The target is a SPOR domain-containing protein from Betaproteobacteria, and the sequence used here may be just one domain of it.

Target sequence: MAPPAPAPESREAEAGAKGLESRFSAGLALLEATSGPRYVVQLMMTDARDPAYIQAYLAEATRTLRPEDLFLYPSGSGDSPKVGVLYGAFQTRKEATEAMAALPANLRQFRPYVRAVESVRNDLRRRTPA

The binder is a nanobody of 123 residues, numbered sequentially along the chain rather than by an antibody scheme.

Starting nanobody: QVQLQESGGGLVQAGGSLRLTCALSERISSVDTMGWFRQPPGKEREFVASLVVSVGYKHYTDSVKGRFTISRDNAENTLYLQMNSLKTEDTAVYYCAASNYGLTRKSENYDYWGQGTQVTVSS

Folding the sequences together gives this model.
């Protein structure tokens, strides 16, 4: 659409919404894979009930990181639901550590750390029914 | 014990619509994911759609994307599956399921299951 193309806000909102769904789908694929990467970098964890904040975080992160290297997953309990943001998919802890050390300063503000993919899988199970 | 009860199945012509309903007999604060599975005649049960309660994330198997919509009425603890543009290959027993797993398509990660409701799509 030549004049005007979708307003910058509308285009960003659409991209953000597709970004969230895309990144949850990527997280599902990563966490349910039977084989594959063993380590990721946890970038941050935030309130699941604020999707606008998560969208803004992903938009900022993708200024320097590839969108396909970011993953979302749900965490926390029903009374304190969270969303985690993961970066990268690495075979070794060393690779993940090096990738984390190379992050730009704005992405280090939530004190990222390396995690085994299996540890993230454990977060998906909040509790066992009695 | 948590009970899941499906309803809304039936016989419908191809191109038609049905809405399946899944009611929980008890409210469960620990349920993180709700989903629909189906078992076509002579085949194993397969994933159809899921809803992650905390974030509202919905995921669909490719064959139903754009035709089926999963949704939830939190006040009534009810899960829905709106099925539009039905095809004969959608014929199956449809099962509602719930899970304490936060994000999954795998049936072994679902803890609670309904008895199923038959959907038959005729040509």

The site combines a helical surface on the target (E21, F24, S25, L28 and E32), strand residues around P74 and P81, and a stretch from R121 to T128 that passes from helix into loop. At the outset, the nanobody's CDR1 meets target R126, its CDR2 covers the region of F24 and P74, and its CDR3 spans L124, L28 and E32.

All structures and binding effects here are computed by a model, and none is measured. Each mutant is made from, and compared with, the best design so far, called the incumbent.

## Positions 30 and 100

The mutant carrying S30W in CDR1 and N100Q in CDR3 is a poorer predicted binder than the starting design. Both original residues only graze the target, S30 at R126 and N100 along L124 to T128. The mutant cannot be placed on the target with confidence, so its contacts offer no explanation, and neither mutation can be singled out.

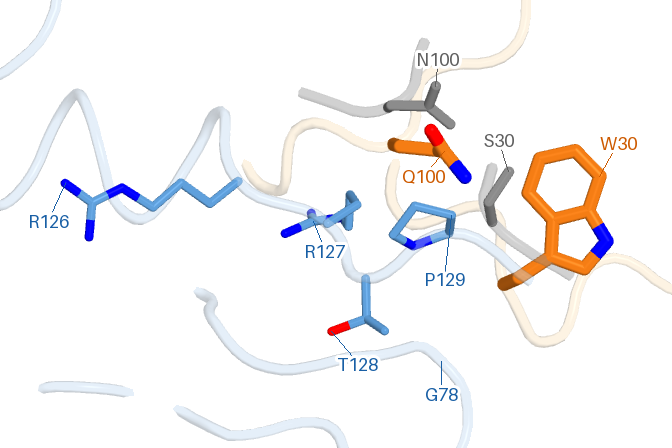
N100Q and S30W near target R126, R127 and T128, with old side chains in gray, new ones in orange and target residues in blue. In every panel, a dashed line is a polar contact in that particular model; the text goes by what most predictions agree on, which may be fewer bonds.

## Positions 29 and 104

With S29R and T104W, computed binding goes down. In the incumbent, the backbone of S29 hydrogen-bonds to target R126, and T104 hydrogen-bonds to target E32. No reliable binding mode emerges for the mutant. Replacing a small hydroxyl-bearing side chain with an indole may disturb the bond to E32, but S29R could also contribute.

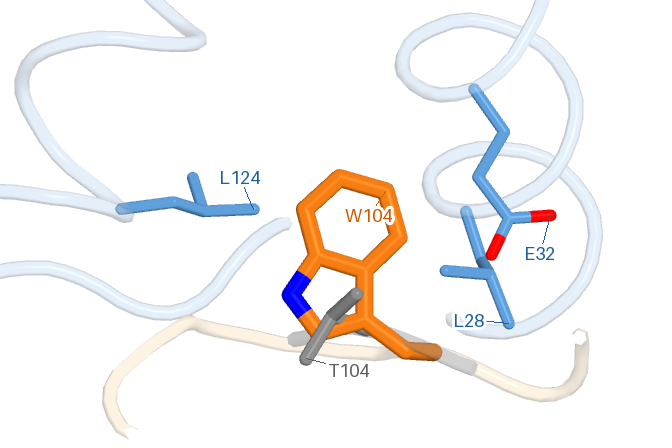
T104W beside target L28, E32 and L124.

## Position 52

V52L, in CDR2, is inferior by the score. Valine rests against target P74, whereas the leucine mutant has no well-defined placement. Since hydrophobic character is retained, the likely problem is shape: the longer side chain may not fit beside the proline ring.

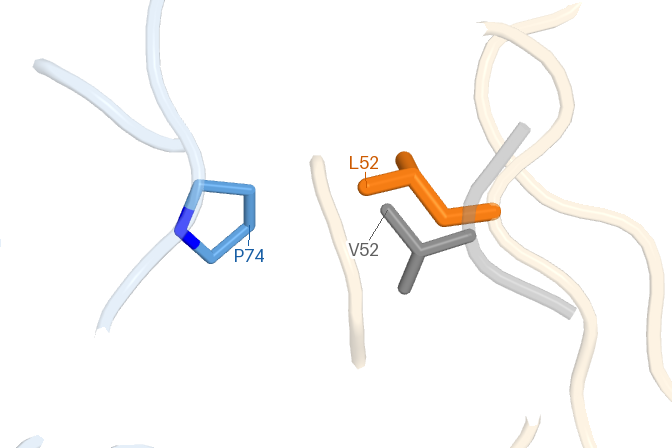
V52L next to target P74.

## Positions 30 and 102

When S30K is paired with G102I, predicted binding is greatly reduced. S30 is peripheral, but G102 in CDR3 forms a main-chain hydrogen bond with the backbone of target L124. Glycine allows chains to approach closely, and isoleucine might obstruct this. The mutant's position is uncertain, however, and a lysine near target R126 may be unfavorable too.

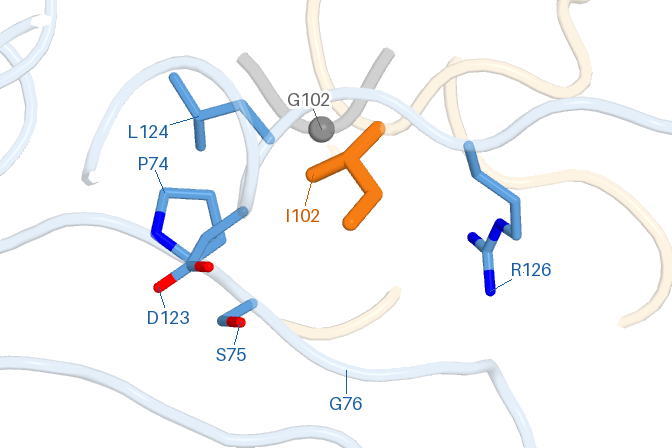
G102I among target P74, D123, L124 and R126.

## Positions 31 and 57

V31S with Y57L gives a much poorer predicted binder, which the model cannot dock convincingly. V31 hardly reaches target R126, while the ring of Y57 in CDR2 lies across target E21, F24 and S25. Losing that flat surface is the more plausible cause, although the pair does not isolate it.

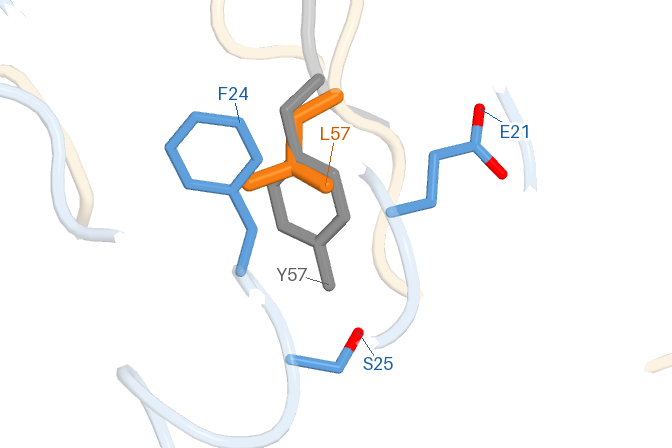
Y57L against target E21, F24 and S25.

## Positions 31, 103 and 104

Combining V31I, L103N and T104Y sends computed binding sharply down. V31 is marginal, but L103 sits among target L28, P74 and L124, a hydrophobic cluster that should suit a polar amide poorly. Tyrosine also replaces the threonine that bonds to target E32. With no dependable complex to inspect, these possible costs cannot be separated. The starting design remains the incumbent.

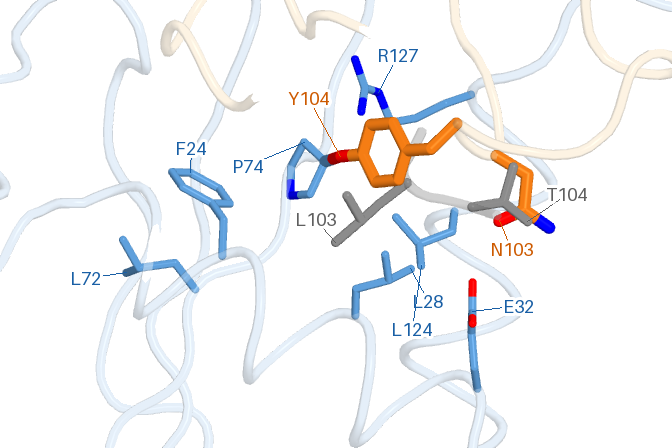
L103N and T104Y near target L28, E32, P74 and L124.

## Positions 29, 100 and 109

With S29R, N100M and N109K, predicted binding is essentially unchanged. Nanobody R29 loses the backbone bond that serine made to target R126, while M100 gains a main-chain bond to that same residue. N109 only skims target E32, and K109 finds no lasting partner. The gain and loss may offset each other, and the incumbent stays.

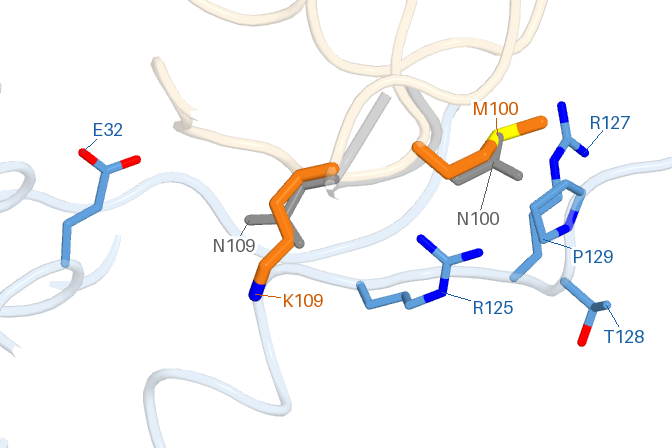
N100M and N109K with target E32, R125, R127 and T128.

## Positions 30, 57 and 109

The mutant with S30I, Y57F and N109R is a much better predicted binder. The backbone of I30 now hydrogen-bonds to target R126. F57 keeps the packing on target E21, F24 and S25, suggesting that the tyrosine hydroxyl is dispensable. R109 has no persistent contact, and nanobody V55 loses its packing on target A48. These modest changes do not fully account for so large a gain, and no single mutation can take the credit. All three are carried forward.

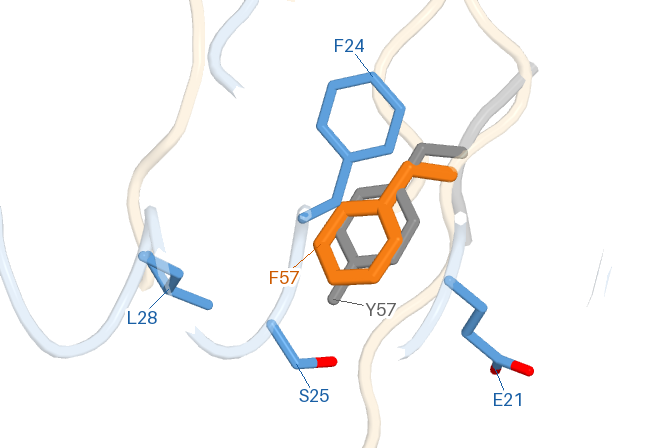
Y57F beside target E21, F24, S25 and L28.

## Positions 100 and 105

Adding N100D and R105S, both in CDR3, makes a mutant that is superior by the score. In the incumbent, N100 packs on target R126 and bonds to its backbone; D100 retains only the bond. S105 gives up arginine's packing on target L28 and its salt bridge to E32, but hydrogen-bonds to E32 through both backbone and side chain. Together the mutations lower the nanobody's positive charge, which may suit this arginine-rich site. The pair joins the incumbent.

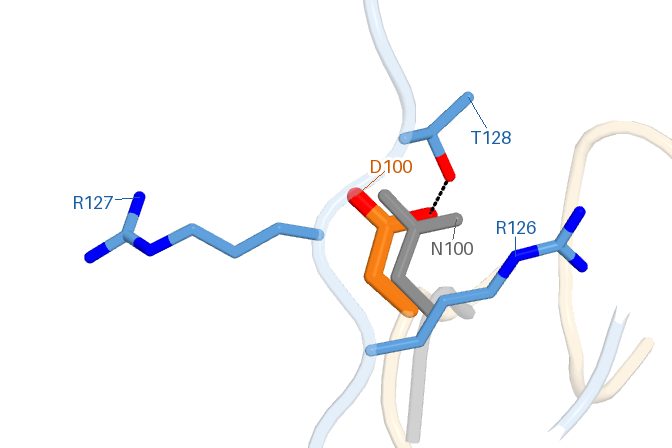
N100D near target R126, R127 and T128.

## Position 105

S105W reduces predicted binding. Tryptophan packs on target L28, A29 and E32 but forfeits serine's hydrogen bonds to E32. Elsewhere, nanobody D100 gains a salt bridge to target R127, and nanobody K106 and R109 gain polar contacts with E32. These additions apparently do not compensate, so a larger set of contacts need not mean a better design.

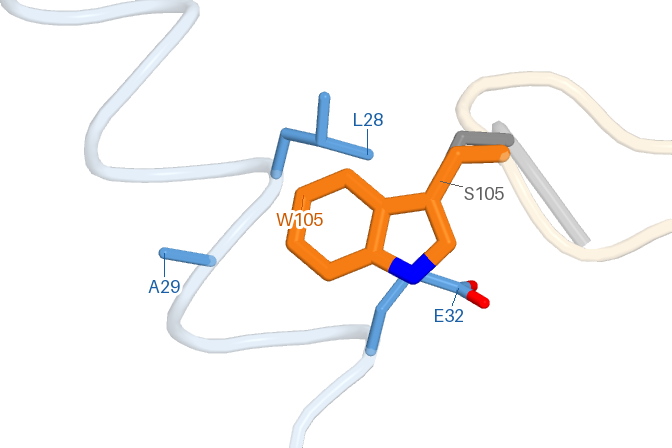
S105W against target L28, A29 and E32.

## Positions 54 and 105

S54D together with the reversion S105R is far inferior by the score. S54 lies loosely near target A48, P74 and P81, whereas D54 packs on P81 and bonds to the backbone of G78. R105 recovers its packing on target L28 and salt bridge to E32, and nanobody F57 shifts from target S25 toward L20. Placing a carboxylate in largely nonpolar surroundings may be costly, but the reversion may share the blame.

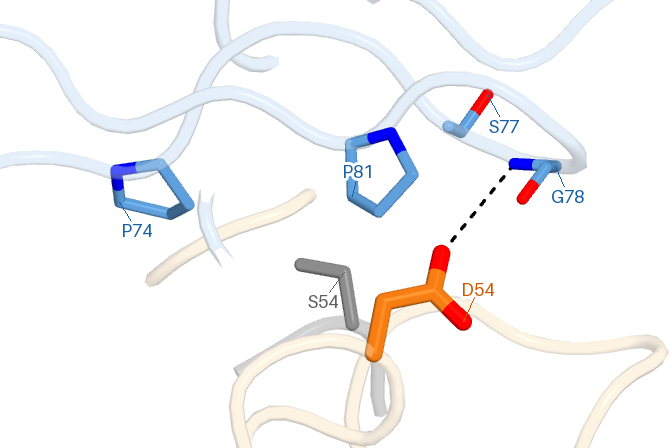
S54D among target P74, S77, G78 and P81.

## Position 102

Computed binding goes down steeply with G102V. Valine keeps the backbone bond to target L124 and adds packing on P74, but its neighbors suffer. Nanobody D32 stops packing on target R126, D100 loses its backbone bond to R126, and Y101 loses its bond to the backbone of R121. The added side chain probably wedges CDR3 away from this segment, consistent with the earlier G102I mutant.

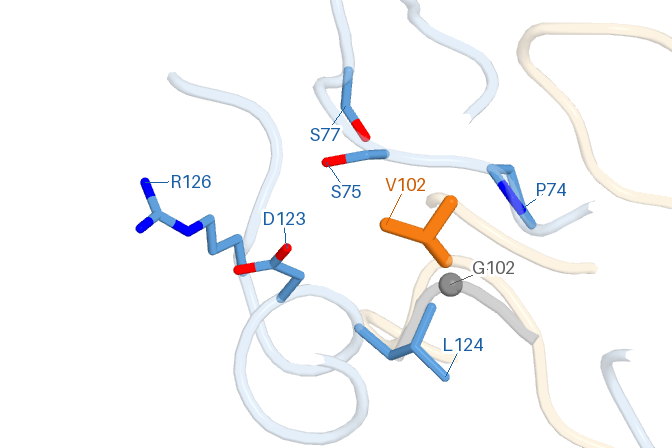
G102V between target P74, D123, L124 and R126.

## Position 57

F57I is a far poorer predicted binder. Isoleucine still touches target E21 and F24 but trades S25 for L20, while nanobody H59 picks up contacts with F24 and S25. Considered alongside Y57L, this suggests that the helix surface favors a flat aromatic ring over a branched aliphatic group.

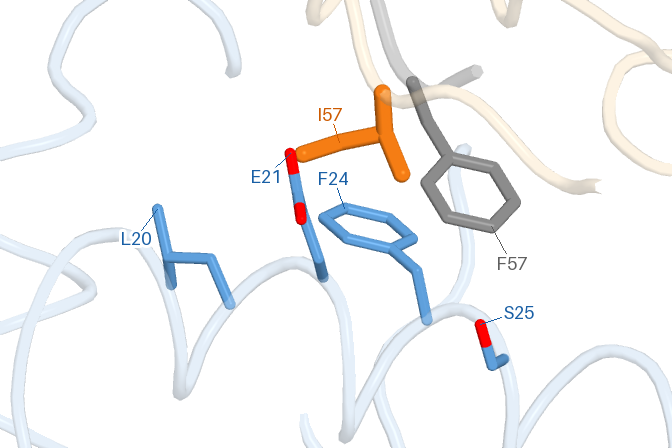
F57I against target L20, E21, F24 and S25.

## Positions 32, 55 and 101

With D32Y, V55R and Y101R, predicted binding is strongly reduced, and no trustworthy placement is found. In the incumbent, nanobody D32 forms a salt bridge with target R126, V55 packs on F24 and A48, and Y101 lies along L124 and R125. The mutant removes a complementary charge and introduces positive ones beside a hydrophobic patch and a basic segment. Any of these could be responsible.

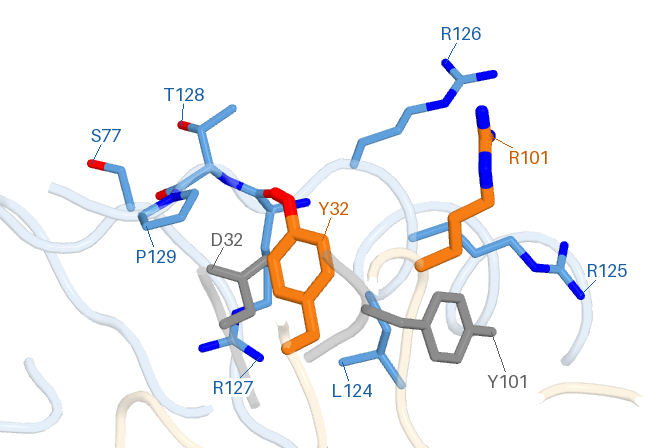
D32Y and Y101R near target L124, R125, R126 and R127.

## Position 52 again

V52T improves predicted binding. Threonine resembles valine in size and branching, yet it only brushes target P74. Farther away, nanobody D100 gains packing and a salt bridge with target R125, while Y101 loses its bond to the backbone of R121. Given the result with leucine, a compact residue here may let the loops settle more favorably, though the local contacts alone do not explain the gain. This mutant becomes the incumbent.

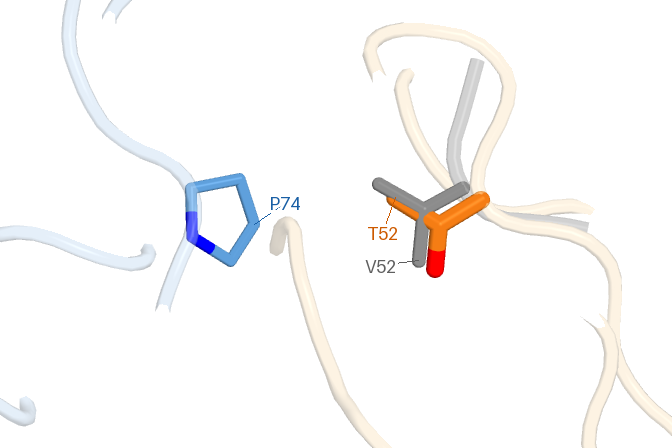
V52T next to target P74.

## What the target favors

The best design carries S30I, V52T, Y57F, N100D, R105S and N109R. It is a much better predicted binder than the start, and its interface is modelled with confidence.

Final nanobody: QVQLQESGGGLVQAGGSLRLTCALSERISIVDTMGWFRQPPGKEREFVASLTVSVGFKHYTDSVKGRFTISRDNAENTLYLQMNSLKTEDTAVYYCAASDYGLTSKSERYDYWGQGTQVTVSS

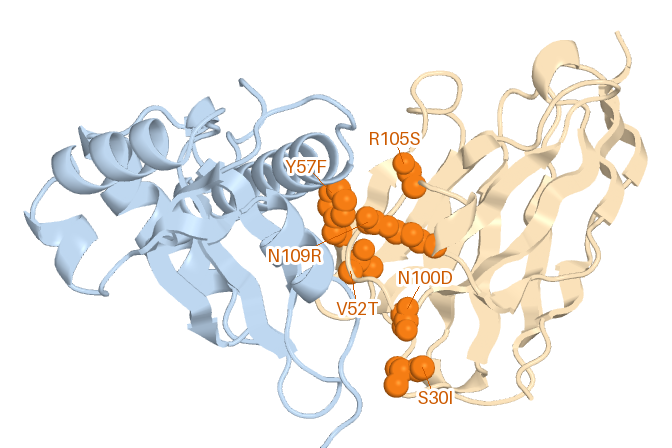
The whole final complex, with the target in pale blue, the nanobody in pale orange and side chains that differ from the start as orange spheres.

Along the target's basic segment, the predictions favor aspartates at nanobody positions 32 and 100, paired with R126 and R125. Y101 packs alongside, and glycine at 102 allows close backbone pairing with L124. The hydrophobic surface is covered by nanobody L103 on target L28, Y73, P74 and L124, by V55 and an aromatic residue at 57 on F24, and by H59 on L28. Target E32 is served by small hydrogen-bonding residues at nanobody positions 104 and 105, with K106 packed beside it, while position 52 does best with compact threonine.

The predictions argue against a branched side chain at 102, an aliphatic residue at 57, leucine at 52 and tryptophan at 105. More tentatively, since these were tried only in combination, they discourage bulky rings at 104, a polar residue at 103, new charges at 54, 55 or 101, and loss of the acid at 32.